# Mutating a minibinder against a DUF1353 protein

The target is a DUF1353 domain-containing protein from Desulfovibrionaceae, or possibly one domain of it.

Target sequence: MNLIAPESYLVASQAERAAVVNGCGPGGWRVDLIPDHLCGLDISEACNIHDWQYHEGKDRQAADVTLYLNLCIVVLCHGGPLEPLRLGAALVMYRAVRECGARFFGAQR

Starting binder: RREDIEEFFKEFKELLDWFKDSSDRDFSFSSESAESFFLEIFERMKERMYESSDDGFLEFYYLNLKELRLILEELEEED

A model of the two together, with the target as the first chain:
């Protein structure tokens, strides 16, 4: 499944992505308001993209909306009996980053 | 209930048509990619809502669609 991501993320090396996600920026060690799974469904790639966008510090609303769209599509493509609950969790995560994410945005640049 | 849902879908579709024509250039990626995701999510959730017989589960789909509509409305206002 292809997720929405900025071109900068898509052309970045695995090492560059890992540096951002593994706590080289503020999002990697303090903030994880976003678990790596929704009711057992792996959402780590969507989270990695969001961490990358927060590190770049270009557009927080776009980063948060991107996360929400990616979460919804991952959940809907997976399906199954937990789909409604996973969508509810995705909504909660989106609202959390919208309300509380500003302090983690911009990675000091 | 069904009539209210149909009206909601109509209004949502009108916002999607606006978004298709007016993409936010400050969005950090192609508006075409975001547009296709909004449409795909809308169609899948709409399908789930028509298929669901459980009113509690229906509410989860509806709440997400309401948030997606609010997002589109915010983008429209910034335009």
């Amino acid at each position: 499944m292809n997720l929405i991501a900025p071109e900068s993320y898509l052309v970045a090396s695995q090492a560059e992505r890992a540096a951002v996600v593994n706590g080289c920026g503020p999002g990697g060690w303090r903030v994880d308001l976003i678990p790596d799974h929704l009711c057992g469904l792996d959402i780590s790639e969507a989270c990695n993209i969001h961490d990358w966008q927060y590190h770049e510090g270009k557009d927080r609303q776009a980063a948060d909306v991107t996360l929400y769209l990616n979460l919804c599509i991952v959940v809907l493509c997976h399906g199954g009996p937990l789909e409604p609950l996973r969508l509810g969790a995705a909504l909660v995560m989106y609202r959390a980053v919208r309300e509380c994410g500003a302090r983690f945005f911009g990675a000091q640049r | 209930r069904r009539e209210d849902i149909e009206e909601f879908f109509k209004e949502f579709k009108e916002l999607l048509d606006w978004f298709k024509d007016s993409s936010d250039r400050d969005f950090s990626f192609s508006s075409e990619s975001a547009e296709s995701f909004f449409l795909e999510i809308f169609e899948r959730m709409k399908e789930r809502m028509y298929e669901s017989s459980d009113d509690g589960f229906l509410e989860f789909y509806y709440l997400n669609l309401k948030e997606l509509r609010l997002i589109l409305e915010e983008l429209e206002e910034e335009d």

All structures and outcomes here are computed predictions, untested by experiment.

Design 1. F29Y changes a binder loop residue resting on target Ile4. R48I replaces a helix 2 arginine that forms a salt bridge with target Glu83 and hydrogen-bonds to the Leu76 backbone. Modelled binding drops sharply, and the starting design remains the baseline. No reliable complex emerges. Isoleucine can make neither of the arginine's polar bonds, a plausible cause, though Tyr29 may contribute.

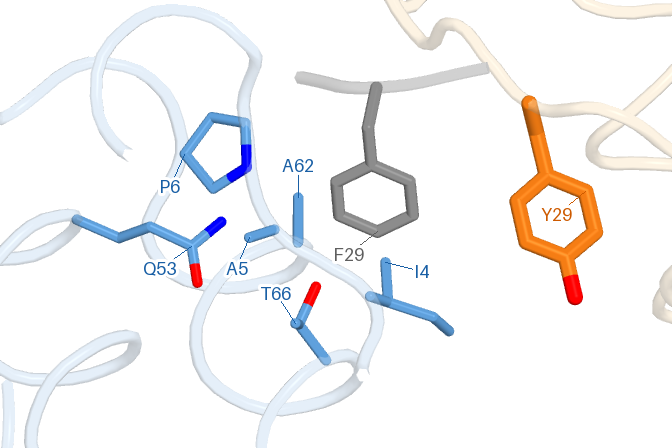
F29Y near target Ile4, Pro6 and Ala62, with the old side chain gray, the new one orange and target residues blue. Each close-up shows one of several predicted models, with close polar atoms joined by dashes; some don't hold up in repeat predictions, and the text doesn't count them.

Design 2. D26E lengthens a helix 1 residue with no stable target contact, and L68Q replaces a helix 3 leucine lying against target Tyr68. Predicted binding is down against the baseline, which stays. Glu26 finds no partner and Gln68 only grazes the tyrosine, so a polar amide is probably a poor substitute for leucine here.

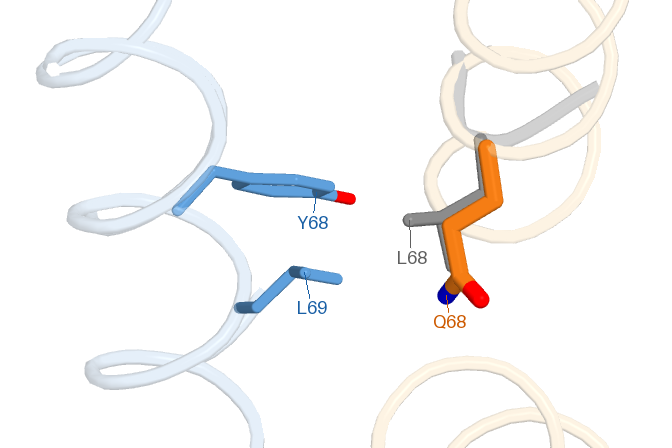
L68Q beside target Tyr68 and Leu69.

Design 3. R48Y alters the arginine paired with target Glu83, and F57L shrinks a helix 3 ring sitting on target Pro84. Should both be made, recognition of the target is expected to deteriorate badly, so neither is kept. The binder has no dependable pose. Losing the salt bridge again looks suspicious, but aromatic rings stack well on proline, and that loss could matter too.

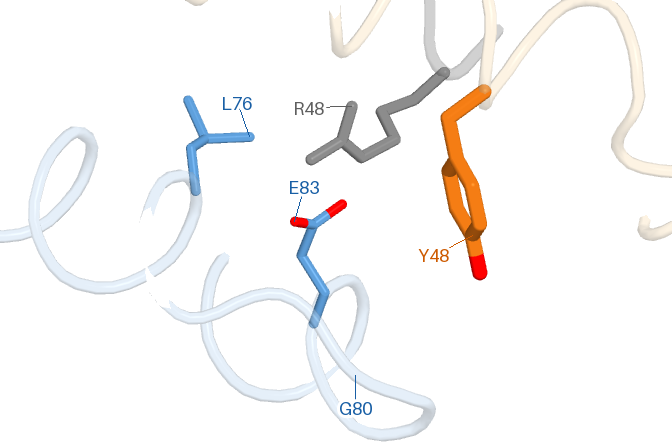
R48Y near target Leu76, Gly80 and Glu83.

Design 4. E40S shortens a helix 2 residue touching target Ile73. Y61F removes the helix 3 hydroxyl that hydrogen-bonds to target Glu83, leaving the ring that meets Pro84 and Leu87. With these applied, predicted binding is greatly reduced, and the baseline stands. The placement is too uncertain to read contacts from. Glu83 may need both its polar partners, although Ser40 cannot be cleared.

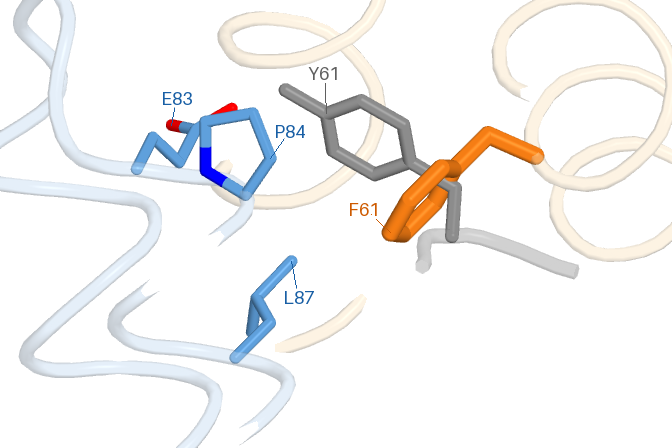
Y61F beside target Glu83, Pro84 and Leu87.

Design 5. S33T changes a loop residue that brushes target Ile4. F37Y adds a hydroxyl to a helix 2 ring contacting target Leu3, Ile4, Leu69 and Ile73. If these are introduced, the computed verdict is essentially no change, and neither is adopted. Thr33 makes no lasting contact. Tyr37 reaches target Met1 and hydrogen-bonds to the Asn2 backbone but leaves Leu3 and Leu69, apparently an even trade.

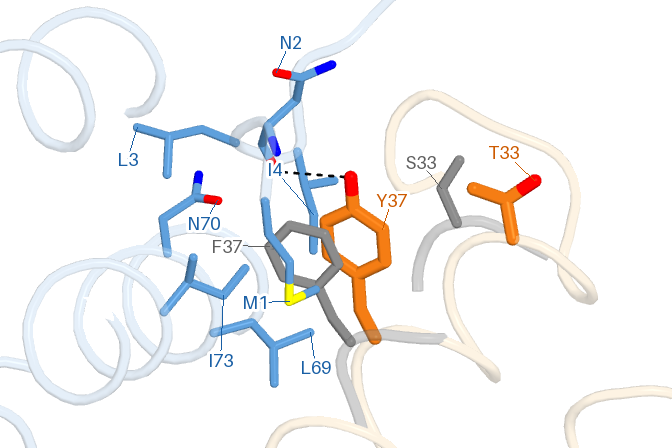
F37Y and S33T, with target Met1 to Ile4, Leu69 and Ile73.

Design 6. In helix 3, E67N replaces a glutamate that pairs with target Arg95 and lies along Tyr68, Leu91 and Tyr94, while L68Y enlarges the leucine touching target Tyr68. Binding drops in the model, and both are discarded. Asn67 keeps the packing but loses the salt bridge, and the new tyrosine extends to target Leu69 and Cys72. Perhaps the charge pair is worth more than the added surface, or the ring fits awkwardly.

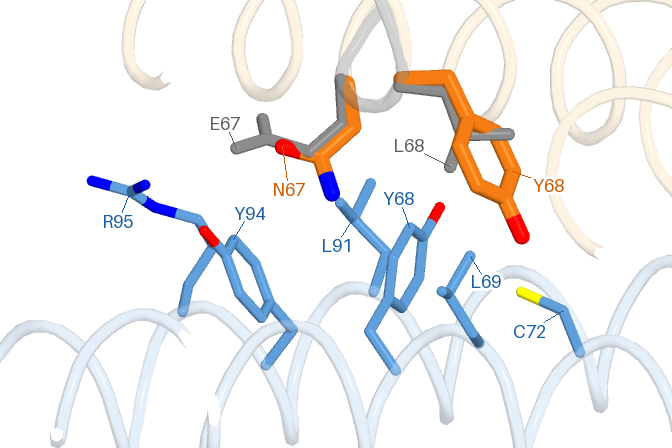
E67N and L68Y among target Tyr68, Cys72, Tyr94 and Arg95.

Design 7. M45K replaces a helix 2 methionine nestled among target Cys72, Leu76 and Leu87, and F57K replaces the ring on target Pro84. Predicted binding is far down against the baseline, which is retained. No trustworthy pose is found. Both mutations put charge against nonpolar surface, where the cost of shedding water would probably go unpaid.

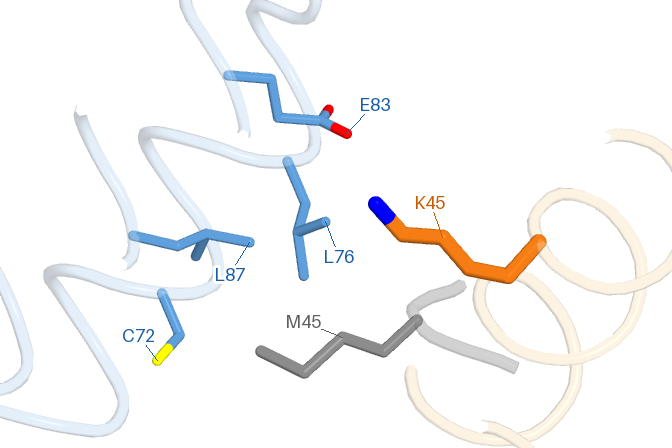
M45K near target Cys72, Leu76 and Leu87.

Design 8. F9I changes a helix 1 residue that does not stably touch the target, and F37Y revisits the ring by target Ile4 and Ile73. Should both be made, recognition is predicted to continue much as before, so the baseline is unchanged. Ile9 stays off the interface, and Tyr37 repeats its exchange of target Leu3 and Leu69 for Met1 and Asn2. Its hydrogen bond again seems to bring no net gain.

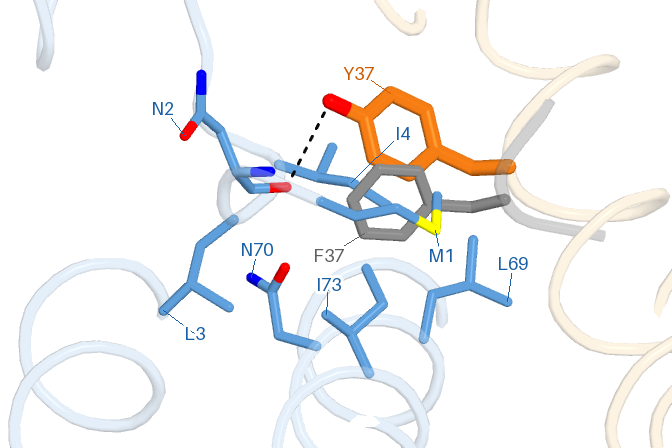
F37Y with target Met1 to Ile4, Leu69 and Ile73.

Design 9. M45L changes the methionine on target Cys72, Leu76 and Leu87, and F60I trims a helix 3 ring covering target Pro84, Leu85 and Gly88. With these applied, predicted binding is enhanced, and this becomes the baseline. Leu45 holds only Leu76, Ile60 only Pro84, and binder Asn64 lets go of target Leu87. The contacts do not explain the gain. Compact hydrophobic side chains may seat the helices better, but the credit cannot be divided.

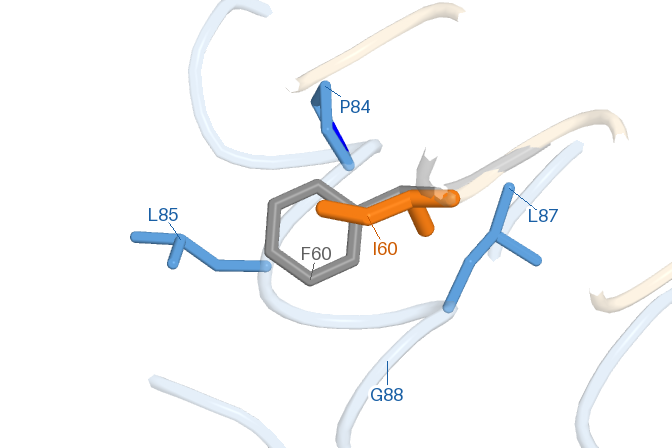
F60I beside target Pro84, Leu85 and Gly88.

Design 10. I41E charges a helix 2 position surrounded by target Leu69, Cys72, Ile73 and Leu76. E74N changes a helix 3 residue skimming target Gln61 and Tyr94. If these are introduced, the computed verdict is severe impairment, and both are dropped. Glu41 has no steady contact, Asn74 just brushes Gln61, and the binder shifts, bringing its Phe12 and Leu15 onto target Leu69. The hydrophobic patch most likely rejects a carboxylate.

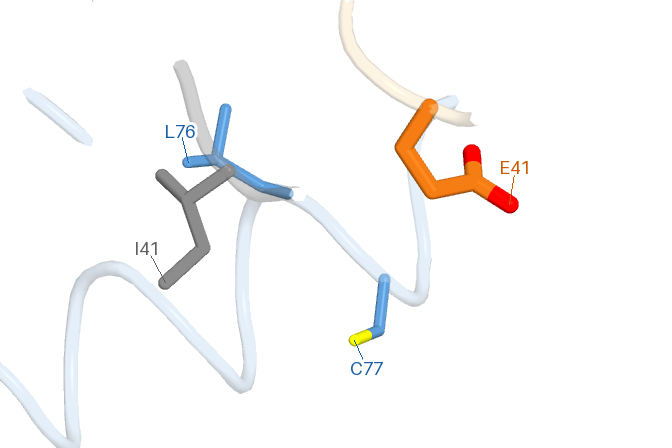
I41E with target Leu76 and Cys77.

Design 11. E40W puts a large ring in place of the glutamate on target Ile73, and E74D shortens the residue skimming target Gln61 and Tyr94. Modelled binding holds steady, as does the baseline. Trp40 spreads over target Met1, Ile73, Leu76 and Cys77, while Asp74 hardly reaches Gln61. There appears to be room for bulk at position 40, but little reward.

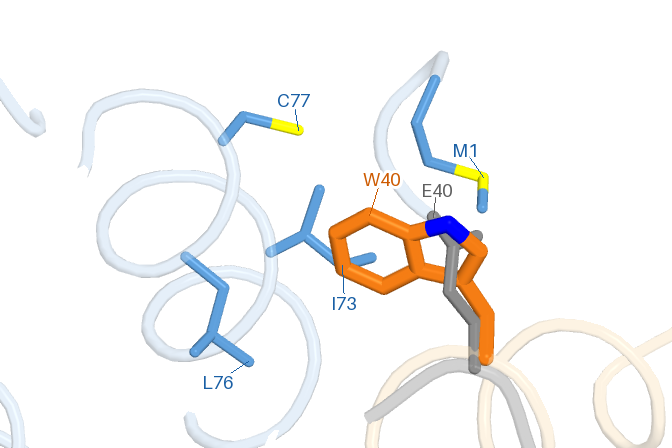
E40W against target Met1, Ile73, Leu76 and Cys77.

Design 12. I41V takes a carbon from the isoleucine amid target Leu69, Cys72, Ile73 and Leu76, and F57M swaps the ring on target Pro84 for a flexible chain. Predicted binding is down against the baseline, so neither carries forward. Met57 still meets Pro84, but Val41 loses both leucines. Valine is probably too short to span the patch, though the missing ring may also count.

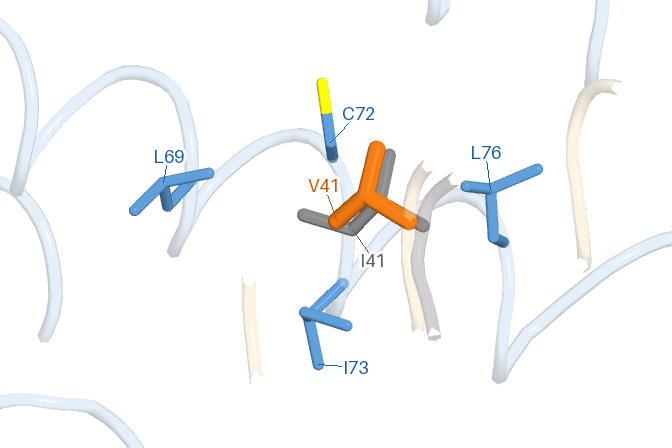
I41V among target Leu69, Cys72, Ile73 and Leu76.

Design 13. R25D reverses the charge of a helix 1 arginine that, in this baseline, pairs with target Asp59 and hydrogen-bonds to Gln61. N64H replaces a helix 3 asparagine hydrogen-bonded to target Tyr68. Should both be made, recognition is expected to deteriorate, and they are set aside. Asp25 disengages, while His64 keeps its bond and adds contacts with target Leu87 and Leu91. Repulsion from Asp59 or crowding by the histidine could be responsible.

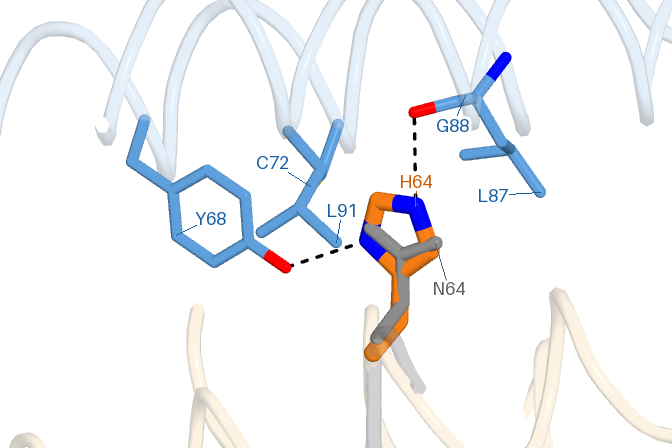
N64H near target Tyr68, Leu87 and Leu91.

Design 14. D26L changes a residue now grazing target Ala62, and F37I shrinks the ring on target Leu3, Ile4, Leu69 and Ile73. With these applied, predicted binding is enhanced, making this the new baseline. Leu26 has no stable contact, and Ile37 keeps just Ile4 and Ile73. However, binder Phe29 now packs on target Ile4 and Ala62 and forms a backbone hydrogen bond with Glu7. Either mutation might let the loop settle this way. Binder Arg25 loses its polar bonds, so they appear dispensable.

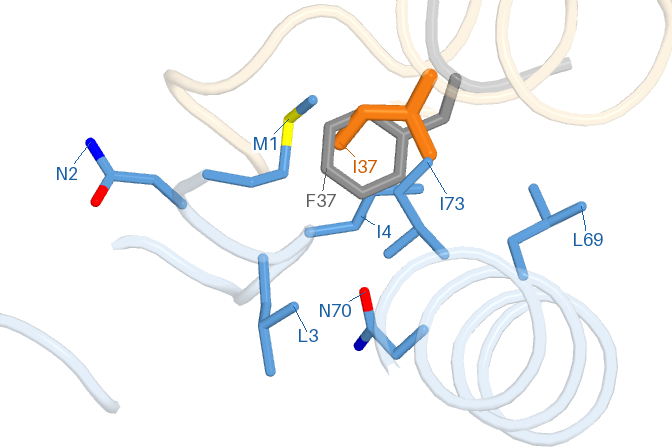
F37I with target Leu3, Ile4, Leu69 and Ile73.

Design 15. I37Y puts a ring back against target Ile4 and Ile73, and I41V shortens the isoleucine on the Leu69 to Leu76 patch. If these are introduced, the computed verdict is impairment, and the baseline stays. Tyr37 bonds to the target's Asn2 backbone, but Val41 retains only Cys72, and binder Ser30 and Glu32 lose contacts with the target's N-terminal stretch. An underfilled patch and a disturbed loop may both contribute.

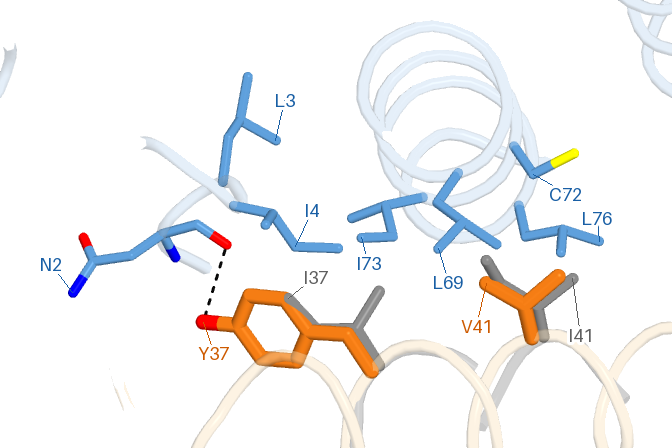
I37Y and I41V with target Asn2, Ile4, Cys72 and Ile73.

Design 16. F38L reduces a helix 2 ring lying on target Leu69, and F57N makes the residue on target Pro84 small and polar. Modelled binding drops steeply, so both are abandoned. Leu38 scarcely reaches Leu69, Asn57 remains against Pro84, and binder Glu32 releases target Asn2 and Leu3. Both sites probably benefit from the broad face of phenylalanine.

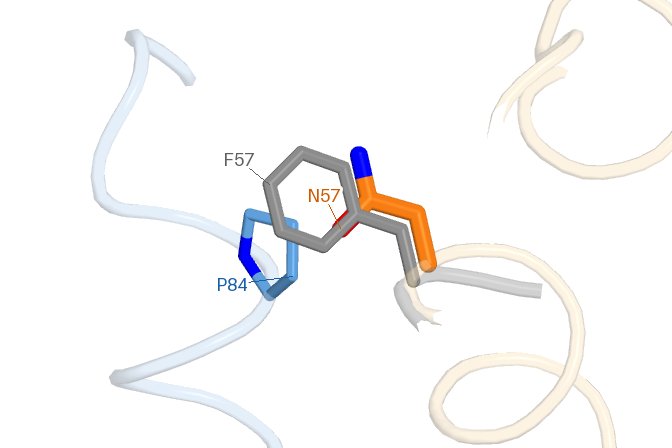
F57N beside target Pro84.

Design 17. I37Y and E40F place rings at two positions touching target Ile73, the first also touching Ile4. Predicted binding is far down against the baseline, which stands. Both rings reach target Met1, Phe40 trades Ile73 for Cys77, and binder Phe29 and Ser30 lose their hydrogen bonds to the target backbone. Since each position tolerated a ring earlier, the trouble may be the pair together, or their effect on the newly settled loop.

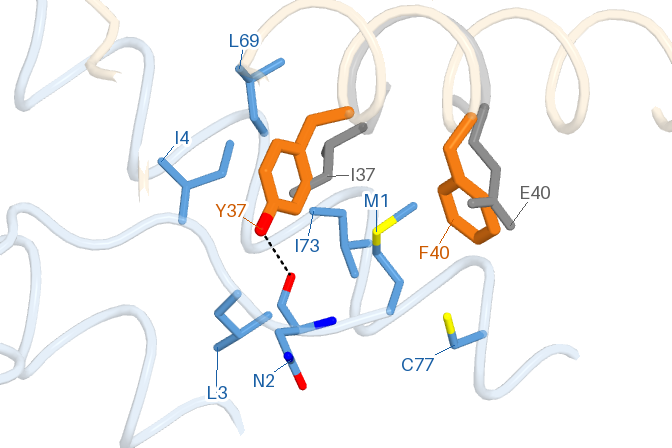
I37Y and E40F near target Met1, Ile4, Ile73 and Cys77.

Design 18. I37M lengthens the residue on target Ile4 and Ile73, and I71A truncates a helix 3 isoleucine among target Val65, Tyr68 and Tyr94. Should both be made, recognition is predicted to deteriorate markedly, so neither is kept. Met37 adds target Leu3, but Ala71 holds only Tyr94, and binder Phe29 loses its bond to target Glu7. A cavity at position 71 is a likely cost, alongside the loosened loop.

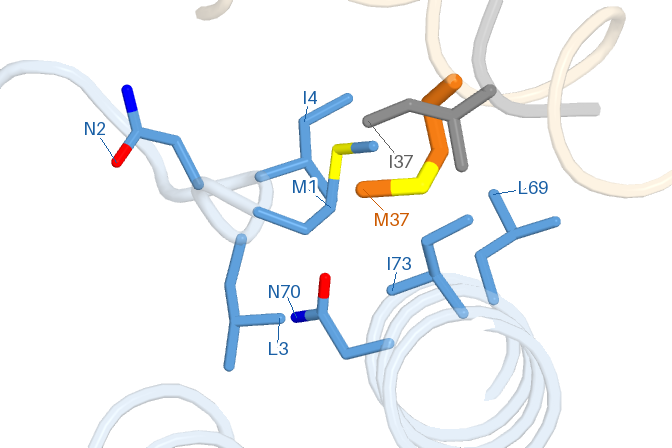
I37M with target Leu3, Ile4 and Ile73.

Design 19. E40D shortens the glutamate on target Ile73, and I41Q puts an amide amid target Leu69, Cys72, Ile73 and Leu76. With these applied, predicted binding is greatly reduced, and the baseline holds. The binder moves, Asp40 loses contact, and Gln41 ends up on target Leu76 and Cys77. As with glutamate, a polar group at position 41 seems unable to anchor the helix.

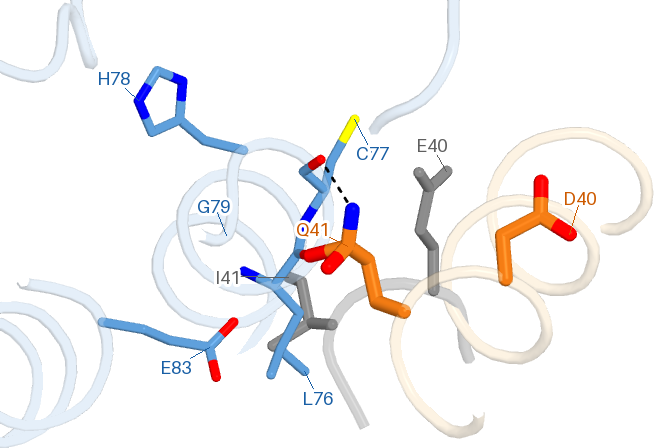
I41Q and E40D near target Leu76, Cys77 and His78.

The best binder is design 14, which carries D26L, F37I, M45L and F60I. It has a confidently modelled interface and is predicted to bind far better than the starting design.

Final binder: RREDIEEFFKEFKELLDWFKDSSDRLFSFSSESAESIFLEIFERLKERMYESSDDGFLEIYYLNLKELRLILEELEEED

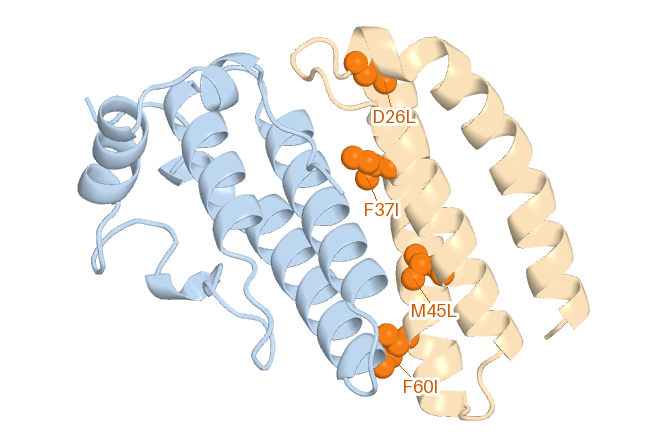
The final complex, with the target pale blue, the binder pale orange and side chains that differ from the start as orange spheres.

Because mutations came in pairs, what this target wants at any one position remains an inference. The predictions favor a hydrophobic center, with binder Ile41 spanning target Leu69, Cys72, Ile73 and Leu76, Phe38 on target Leu69, and binder Leu68 and Ile71 against target Tyr68. They favor a ring at position 57 over target Pro84, but compact aliphatic residues at 37, 45 and 60.

Around that center, they favor keeping binder Arg48 and Tyr61 on target Glu83, binder Glu67 on target Arg95, and the binder's Phe29 to Glu32 loop along the target's N-terminal stretch. They argue against charged or polar residues on the hydrophobic patches, shorter side chains at 41 or 71, and bulk added merely to touch more surface.